# Side-chain changes in a nanobody against a Pseudomonas DUF1652 protein

The starting design was a 112-residue nanobody modelled against a DUF1652 domain-containing protein from Pseudomonas, possibly just one domain of it.

Target sequence: MALNHSEIERLFAKHMPICSCQAKSHDDGTTTLRFTHRDTHDTLTLDAMPDGQLQTERSIQRLCLTLEGEFTSLLARRDAPASRHG

Starting nanobody: EVQLVESGGGLVQAGGSLRLSCVASGITVSNKILAWYRQPPGNERDWVATIVGDSTHYADSVKGRFTVSRDNAKNTLYLQMNSLEPEDTATYYCWDIVRQIWGQGTLVTVSS

The predicted pose of the binder on its target:
Amino acid sequence: MALNHSEIERLFAKHMPICSCQAKSHDDGTTTLRFTHRDTHDTLTLDAMPDGQLQTERSIQRLCLTLEGEFTSLLARRDAPASRHG
Amino acid sequence: EVQLVESGGGLVQAGGSLRLSCVASGITVSNKILAWYRQPPGNERDWVATIVGDSTHYADSVKGRFTVSRDNAKNTLYLQMNSLEPEDTATYYCWDIVRQIWGQGTLVTVSS
């Protein structure tokens, strides 16, 4: 039983709330995931994510842990307590 | 900057085994979303396998025959390919999904 893309989007938003998620499934067994930072509007697009990674809440939660580490490193320049534009 | 370098390809008879390596520099493989793709001669790239944390995922055509793993001490991603078939003939690429970086590829030819 596979999650539909609305459920996928909700689960990513639940487990990675600093970002919104848009999911677009493809016929080739992959899904494109687009994450948008809610404050900065920076985006990260993961093309061709295998549908097998997106089958359960547990696998999505584990993916979020991996992505949160990536996003924390990339987003730290914009989420620092002091603004870098100042 | 970040680089991925594949190796280990070659000519092998059907039923044989190969292990491909992807050595990373500029990133650590331990916390990355990494994948193997392949491009058969004259065809488009096909997804083969992805590793996310401790989870592994495989295309149906390779499930049970291929295993992806990583060696954090060597900063290397591996693809163990067993029970090779002529249809596995392709250039194999390592791919960092987040950074959208490909390696140069390594050619695997499976002869019958």
């Amino acid at each position: 039983m596979a999650l539909n893309h609305s459920e996928i989007e909700r689960l990513f938003a639940k487990h990675m709330p600093i970002c919104s998620c848009q999911a677009k499934s493809h016929d080739d067994g992959t899904t494109t995931l687009r994450f948008t930072h809610r404050d900065t509007h920076d985006t990260l697009t993961l093309d061709a994510m295998p549908d097998g990674q997106l089958q359960t809440e547990r696998s999505i939660q584990r993916l979020c842990l991996t992505l949160e580490g990536e996003f924390t490193s990339l987003l730290a320049r914009r989420d620092a307590p002091a603004s870098r534009h100042g | 900057e970040v680089q991925l370098v594949e190796s280990g390809g070659g000519l092998v008879q059907a039923g044989g085994s190969l292990r491909l390596s992807c050595v990373a520099s500029g990133i650590t493989v331990s916390n990355k979303i990494l994948a193997w793709y392949r491009q058969p001669p004259g065809n488009e790239r096909d997804w083969v396998a992805t590793i996310v944390g401790d989870s592994t995922h495989y295309a149906d055509s390779v499930k049970g025959r291929f295993t992806v793993s990583r060696d954090n001490a060597k900063n290397t991603l591996y693809l163990q390919m067993n029970s090779l078939e002529p249809e596995d003939t392709a250039t194999y690429y390592c791919w960092d999904i987040v950074r959208q970086i490909w390696g140069q590829g390594t050619l695997v030819t499976v002869s019958s």

Every structure and binding effect described here was predicted by computation, and none was measured. Residues are numbered sequentially along each chain, with no antibody numbering scheme.

The nanobody sat across a target strand (Leu44 to Leu46), the following loop (Asp47 to Pro50) and nearby helical residues. In CDR1, Ile33 nestled against the target's Met49, Leu63, Thr66 and Leu67, while Lys32 formed a salt bridge with Glu70. In CDR2, Thr50 met the target's Pro50, Val52 met Gln53, and His57 lay across Pro50, Gly52 and Gln53, hydrogen-bonding to the last.

From CDR3, Ile97 and Val98 covered the target's Leu46, with Val98 also reaching Leu44. The binder's Arg99 paired with Glu70, and its Gln100 hydrogen-bonded to the Thr45 backbone. Framework residues Tyr37 and Trp47 rested on the target's Ala48 and Pro50, respectively.

Each variant was made from, and compared with, the best design up to that point, which I call the working design.

## 1. K32R

Applied to the starting design, K32R was predicted to disfavor binding. The binder's Lys32 had lain against the target's Glu70 in a salt bridge, but with arginine the complex could not be placed reliably. The charge was conserved, so the broader guanidinium group may have fitted poorly. Lysine stayed.

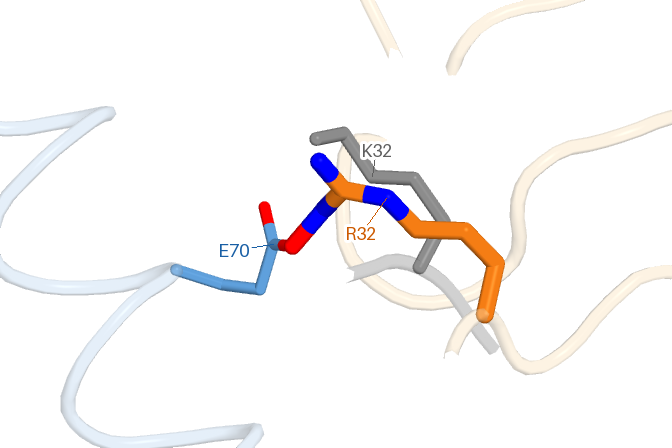
K32R near the target's Glu70, with the old side chain gray, the new one orange and target residues blue. These views use one predicted model apiece and draw its polar contacts as dashes; the text follows the consensus of the predictions, so the two can differ.

## 2. K32S

If K32S were made, binding would probably be compromised. Serine has neither the charge nor the reach to replace lysine against the target's Glu70, and the binding mode became uncertain. Together with the arginine result, this suggested that both shape and charge mattered, and Lys32 was kept.

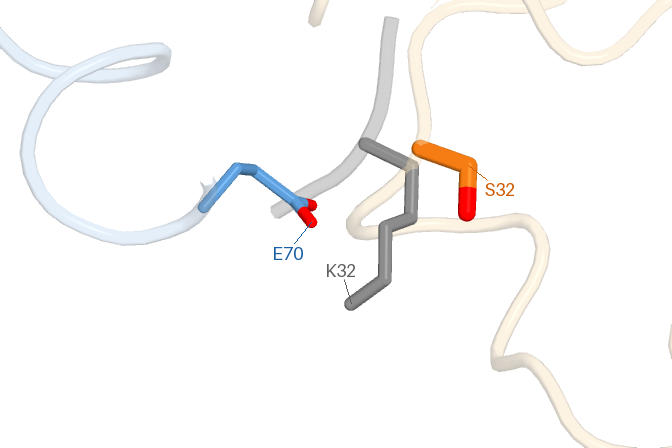
K32S beside the target's Glu70.

## 3. V52Y

With V52Y, interaction with the target was expected to be disfavored. The compact Val52 in CDR2 had rested on the target's Gln53, whereas tyrosine gave no dependable placement. A large aromatic ring probably needed more room than this spot offered, and the change was dropped.

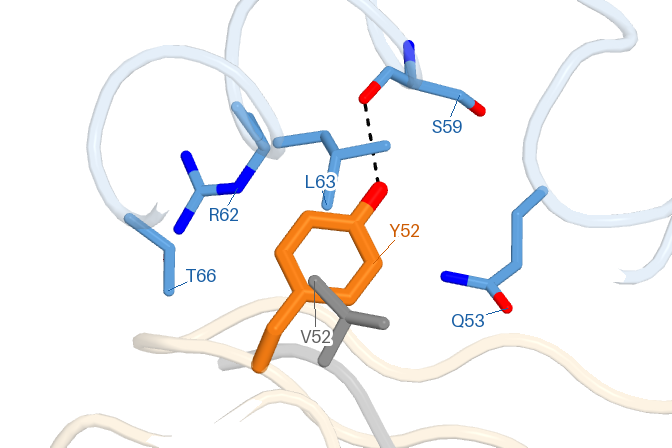
V52Y among the target's Gln53, Ser59, Arg62, Leu63 and Thr66.

## 4. N31I

Modelled engagement of the target by the N31I variant waned. Asn31 in CDR1 had only grazed the target's Thr66 and Glu70, yet isoleucine left the docking in doubt. Such faint contacts do not explain the result, though a branched hydrophobic residue might have disturbed the loop. Asn31 remained.

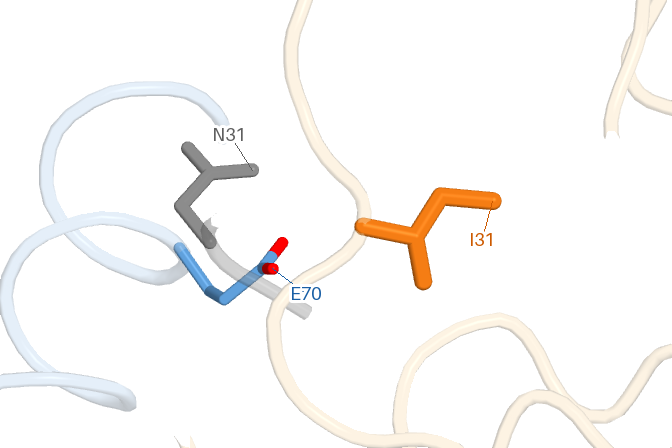
N31I near the target's Glu70, with the variant laid onto the earlier design's pose.

## 5. I33Y

With I33Y present, the binder's hold was predicted to loosen. Ile33 had occupied a largely hydrophobic patch formed by the target's Met49, Leu63, Thr66 and Leu67. The tyrosine variant found no convincing position, perhaps because a long, flat ring with a polar tip matched that patch poorly. Isoleucine was retained.

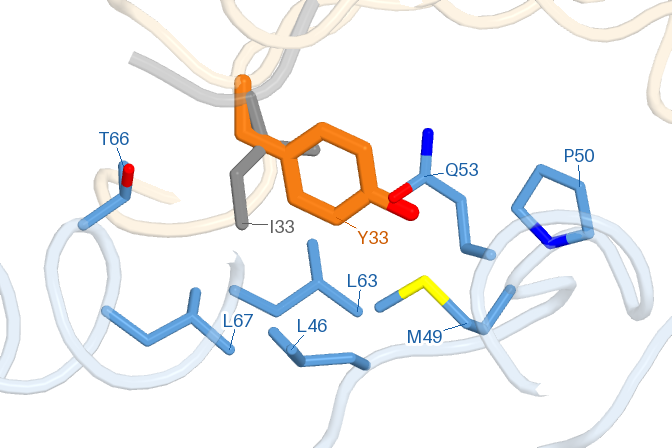
I33Y amid target residues including Met49, Leu63, Thr66 and Leu67.

## 6. T50Q

Applied to the working design, T50Q disfavored binding in the prediction. The binder's Thr50 had sat against the ring of the target's Pro50, and with glutamine no trustworthy arrangement emerged. I would infer that this close approach suited a short side chain. The starting design stood.

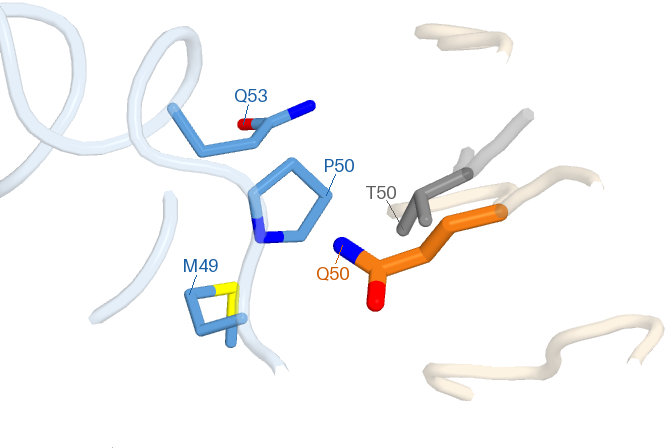
T50Q beside the target's Met49, Pro50 and Gln53.

## 7. Q100K

If Q100K were made, predicted binding would be greatly improved. Gln100 in CDR3 had hydrogen-bonded to the backbone of the target's Thr45. Lysine preserved that bond and added a salt bridge to Asp47. Gaining a charge partner without giving up the backbone contact plausibly explained the size of the effect, and this variant became the working design.

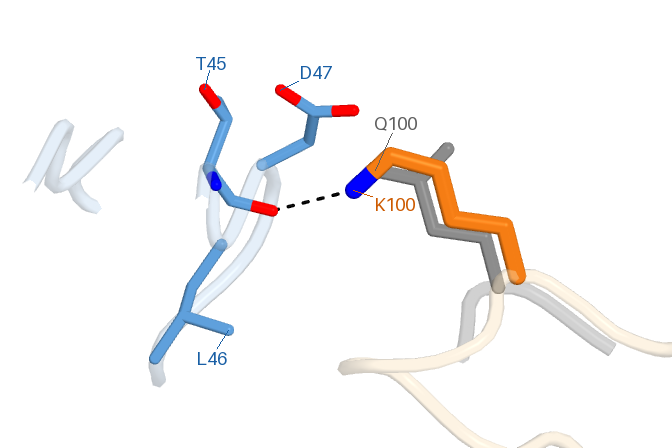
Q100K alongside the target's Thr45, Leu46 and Asp47.

## 8. S55D

With S55D, the computed interaction was favored. Ser55 in CDR2 had only skimmed the target's Gln53 and Arg62. Aspartate settled against Gln53, hydrogen-bonded to it and formed a salt bridge with Arg62. A short carboxylate seemed well suited to these polar neighbors, and S55D joined Q100K in the working design.

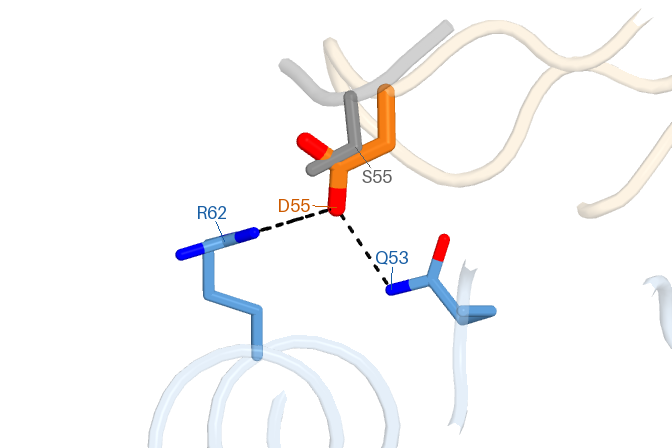
S55D with the target's Gln53 and Arg62.

## 9. N31H

Predicted engagement by the N31H variant persisted essentially unchanged. Asn31 had brushed the target's Thr66 and Glu70, and histidine brushed only Thr66. The position apparently contributed little directly and accepted another polar residue, although it had not accepted isoleucine. The working design kept asparagine.

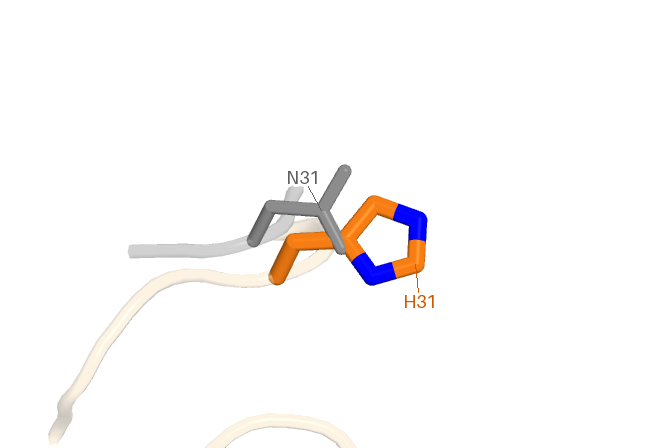
N31H, with no target residue close enough to be drawn.

## 10. I33E

With I33E in place, the hold was expected to loosen sharply. In the working design, Ile33 lay against the target's Met49, Thr66 and Leu67; with glutamate, the complex had no reliable geometry. Burying a carboxylate on that mostly nonpolar surface would cost hydration with no positive partner to compensate. The change was discarded.

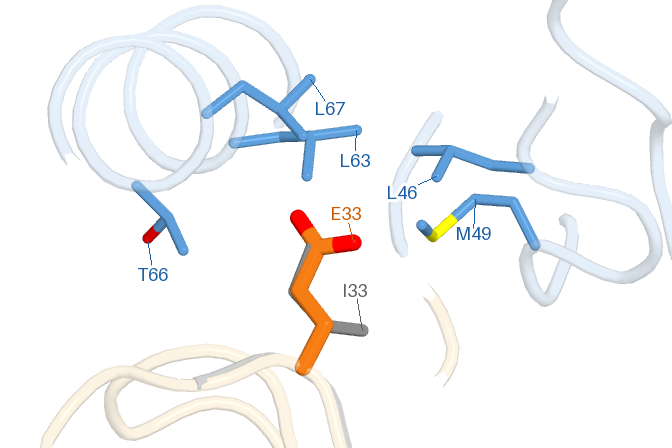
I33E laid onto the earlier design's pose, near the target's Leu46, Met49, Leu63, Thr66 and Leu67.

## 11. K100E

Applied to the working design, K100E was computed to disfavor binding. The lysine's bond to the target's Thr45 backbone and its salt bridge with Asp47 both vanished, leaving glutamate in only glancing contact with Thr45. A carboxylate cannot donate a hydrogen bond and would tend to be repelled by Asp47. Lys100 stayed.

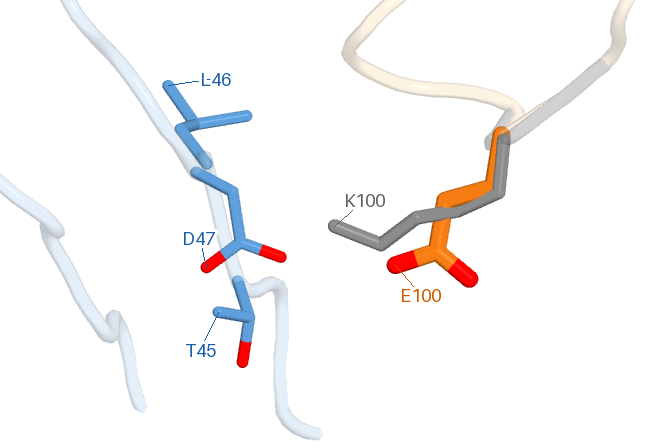
K100E next to the target's Thr45, Leu46 and Asp47.

## 12. H57S

If H57S were made, modelled binding would be severely compromised. His57 had spread over the target's Pro50, Gly52 and Gln53. Serine still met Pro50 and hydrogen-bonded to Gln53, but no longer fitted snugly against Gly52 or Gln53, and the binder's Asp55 also lost its packing with Gln53. Since a hydrogen bond survived, the ring's surface was probably what mattered. Histidine was kept.

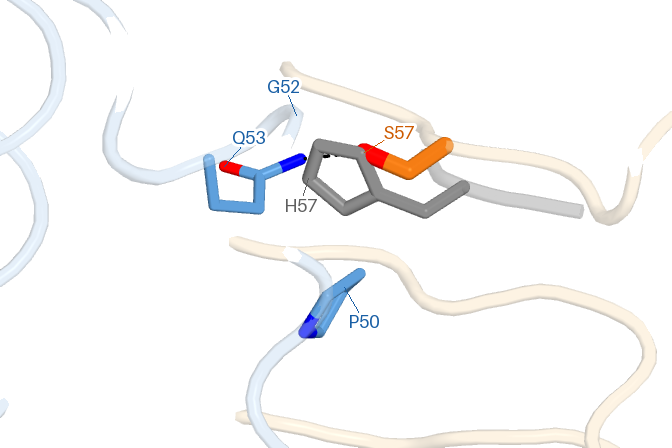
H57S facing the target's Pro50, Gly52 and Gln53.

## 13. D55W

With D55W, the predicted interaction was strongly disfavored. Tryptophan leaned on the target's Arg62 but gave up aspartate's salt bridge there, along with the hydrogen bond and packing at Gln53.

Other binder residues were affected too: Ile33 traded the target's Met49 for Leu63, Thr50 traded Pro50 for Gln53, and Val52 lost Gln53. The bulky ring seemed both to remove useful polar bonds and to unseat its neighbors, so Asp55 remained.

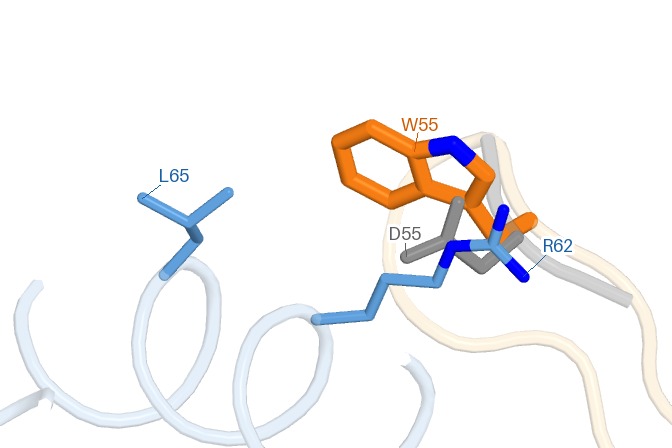
D55W near the target's Arg62 and Leu65, with the old binder laid onto the new pose.

## 14. V52E

Computed engagement by the V52E variant waned markedly. Valine had lain against the target's Gln53, and glutamate left the binder without a well-defined position. With both tyrosine and glutamate faring worse, the site appeared to prefer something small and nonpolar. Val52 was retained.

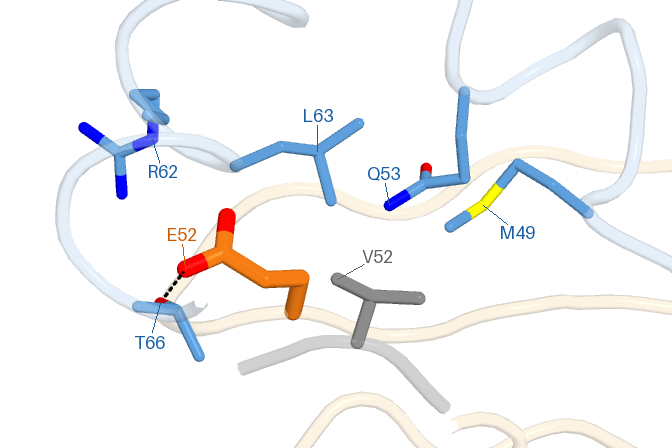
V52E among the target's Met49, Gln53, Arg62, Leu63 and Thr66.

## 15. K100Y

With K100Y present, the modelled hold loosened. Tyrosine hydrogen-bonded to the target's Asp47, but lysine's salt bridge and its bond to the Thr45 backbone were gone. Of the residues tried here, only lysine made both, which probably explained its advantage. It stayed in the working design.

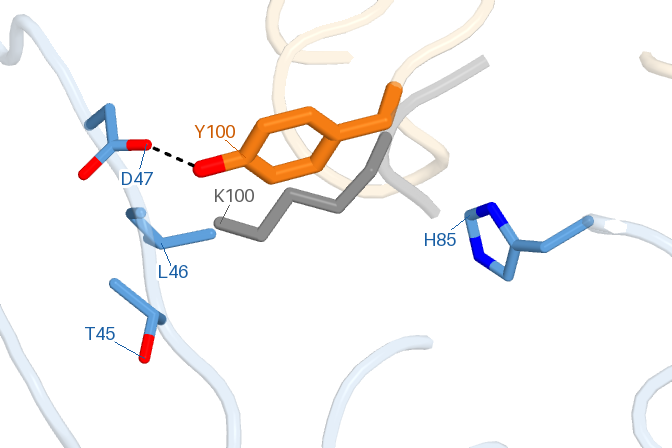
K100Y with the target's Thr45, Leu46, Asp47 and His85.

## 16. I97D

Applied to the working design, I97D was predicted to favor binding. Ile97 in CDR3 had simply rested on the target's Leu46. Aspartate kept that contact, extended it to Asp47 and hydrogen-bonded to the backbone of Asp47 and Ala48. Elsewhere, the binder's Ile33 gained contact with Leu46, and Val52 with Met49.

This put a negative charge close to the target's Asp47, normally a liability. The backbone bonds and added packing presumably outweighed it, perhaps helped by the binder's Lys100 pairing with Asp47. I97D was carried forward with S55D and Q100K.

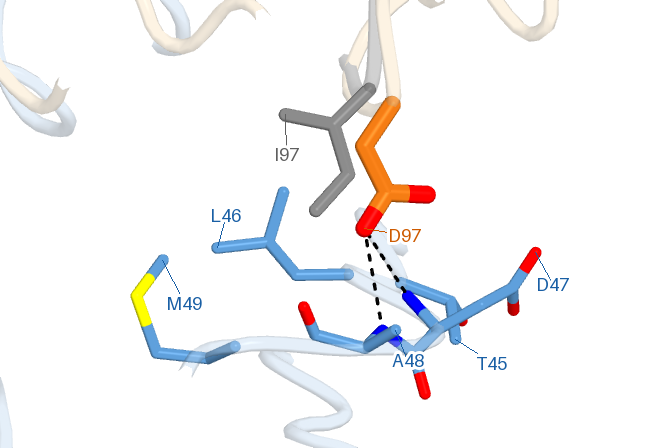
I97D along the target's Thr45, Leu46, Asp47, Ala48 and Met49.

## 17. T50R

If T50R were made, binding would probably be badly compromised. Threonine had sat on the target's Pro50, whereas arginine reached to Leu46 and hydrogen-bonded to the Asp47 backbone, and the whole binder shifted.

The binder's Ile33 gained packing and a backbone hydrogen bond with Glu70, and Trp47 met Ala48. However, Ile33 and Val52 both lost the target's Met49, and Val52 also lost Gln53. As with glutamine, a longer side chain seemed incompatible with the original seating, and Thr50 was kept.

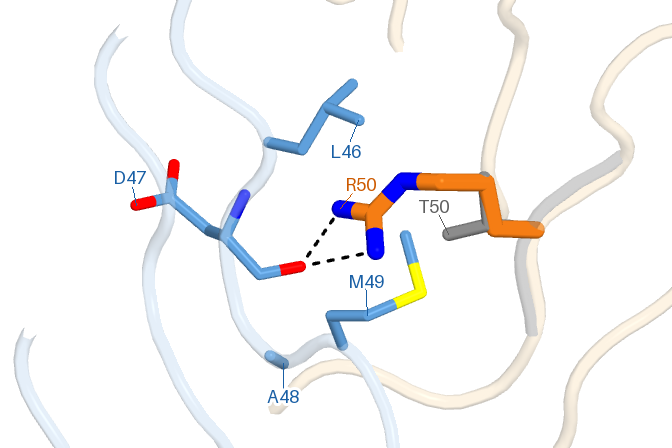
T50R by the target's Leu46, Asp47, Ala48 and Met49, with the old binder laid onto the new pose.

## 18. I33Q

With I33Q, the interaction was expected to be heavily disfavored. Ile33 by then contacted the target's Leu46, Met49 and Thr66, and glutamine yielded no credible docking. Because this neutral amide suffered much as glutamate had, charge alone was unlikely to be the problem. All the replacements tried here pointed to a need for a compact hydrophobic side chain, and isoleucine remained.

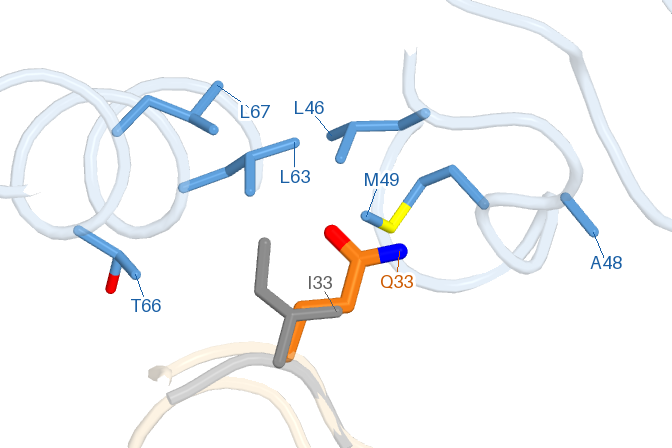
I33Q laid onto the earlier design's pose, among target residues including Leu46, Met49 and Thr66.

## The resulting design

The best design overall was S55D/I97D/Q100K. It was predicted to bind far better than the start, and its interface was modelled with confidence.

Final sequence: EVQLVESGGGLVQAGGSLRLSCVASGITVSNKILAWYRQPPGNERDWVATIVGDDTHYADSVKGRFTVSRDNAKNTLYLQMNSLEPEDTATYYCWDDVRKIWGQGTLVTVSS

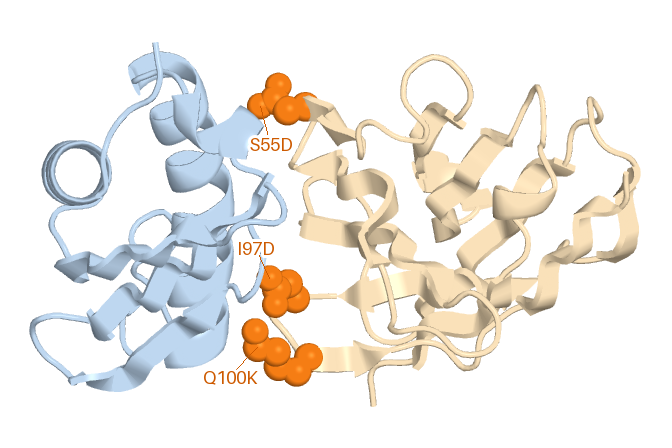
The whole final complex, with the target pale blue, the binder pale orange and the side chains changed by S55D/I97D/Q100K as orange spheres.

## What this target wants from a binder

The predictions favored a closely fitted core. The binder's Ile33 supplied a compact hydrophobic group against the target's Leu46, Met49 and Thr66, and Val52 did likewise against Met49 and Gln53. The short Thr50 suited the target's Pro50, while His57 offered a ring to cover Pro50, Gly52 and Gln53.

Around that core, the predicted gains came from polar groups with specific partners. The binder's Lys100 engaged the Thr45 backbone and Asp47, Asp55 engaged Gln53 and Arg62, and Asp97 bonded to the backbone of Asp47 and Ala48.

Lysine was also preferred at binder position 32, although in the final model it only lay against the target's Glu70, with Arg99 providing the salt bridge. Arg99, Val98 (against Leu44 and Glu70) and Trp47 (against Thr30 and Pro50) were never varied, so their preferences remained unknown.

The predictions argued against larger or more polar residues at binder positions 33 and 52, long side chains at 50, and serine in place of the ring at 57. They also disfavored isoleucine at 31, arginine or serine at 32, tryptophan at 55, and loss of the positive charge at 100. New contacts tended to help when they added to the existing fit without displacing it.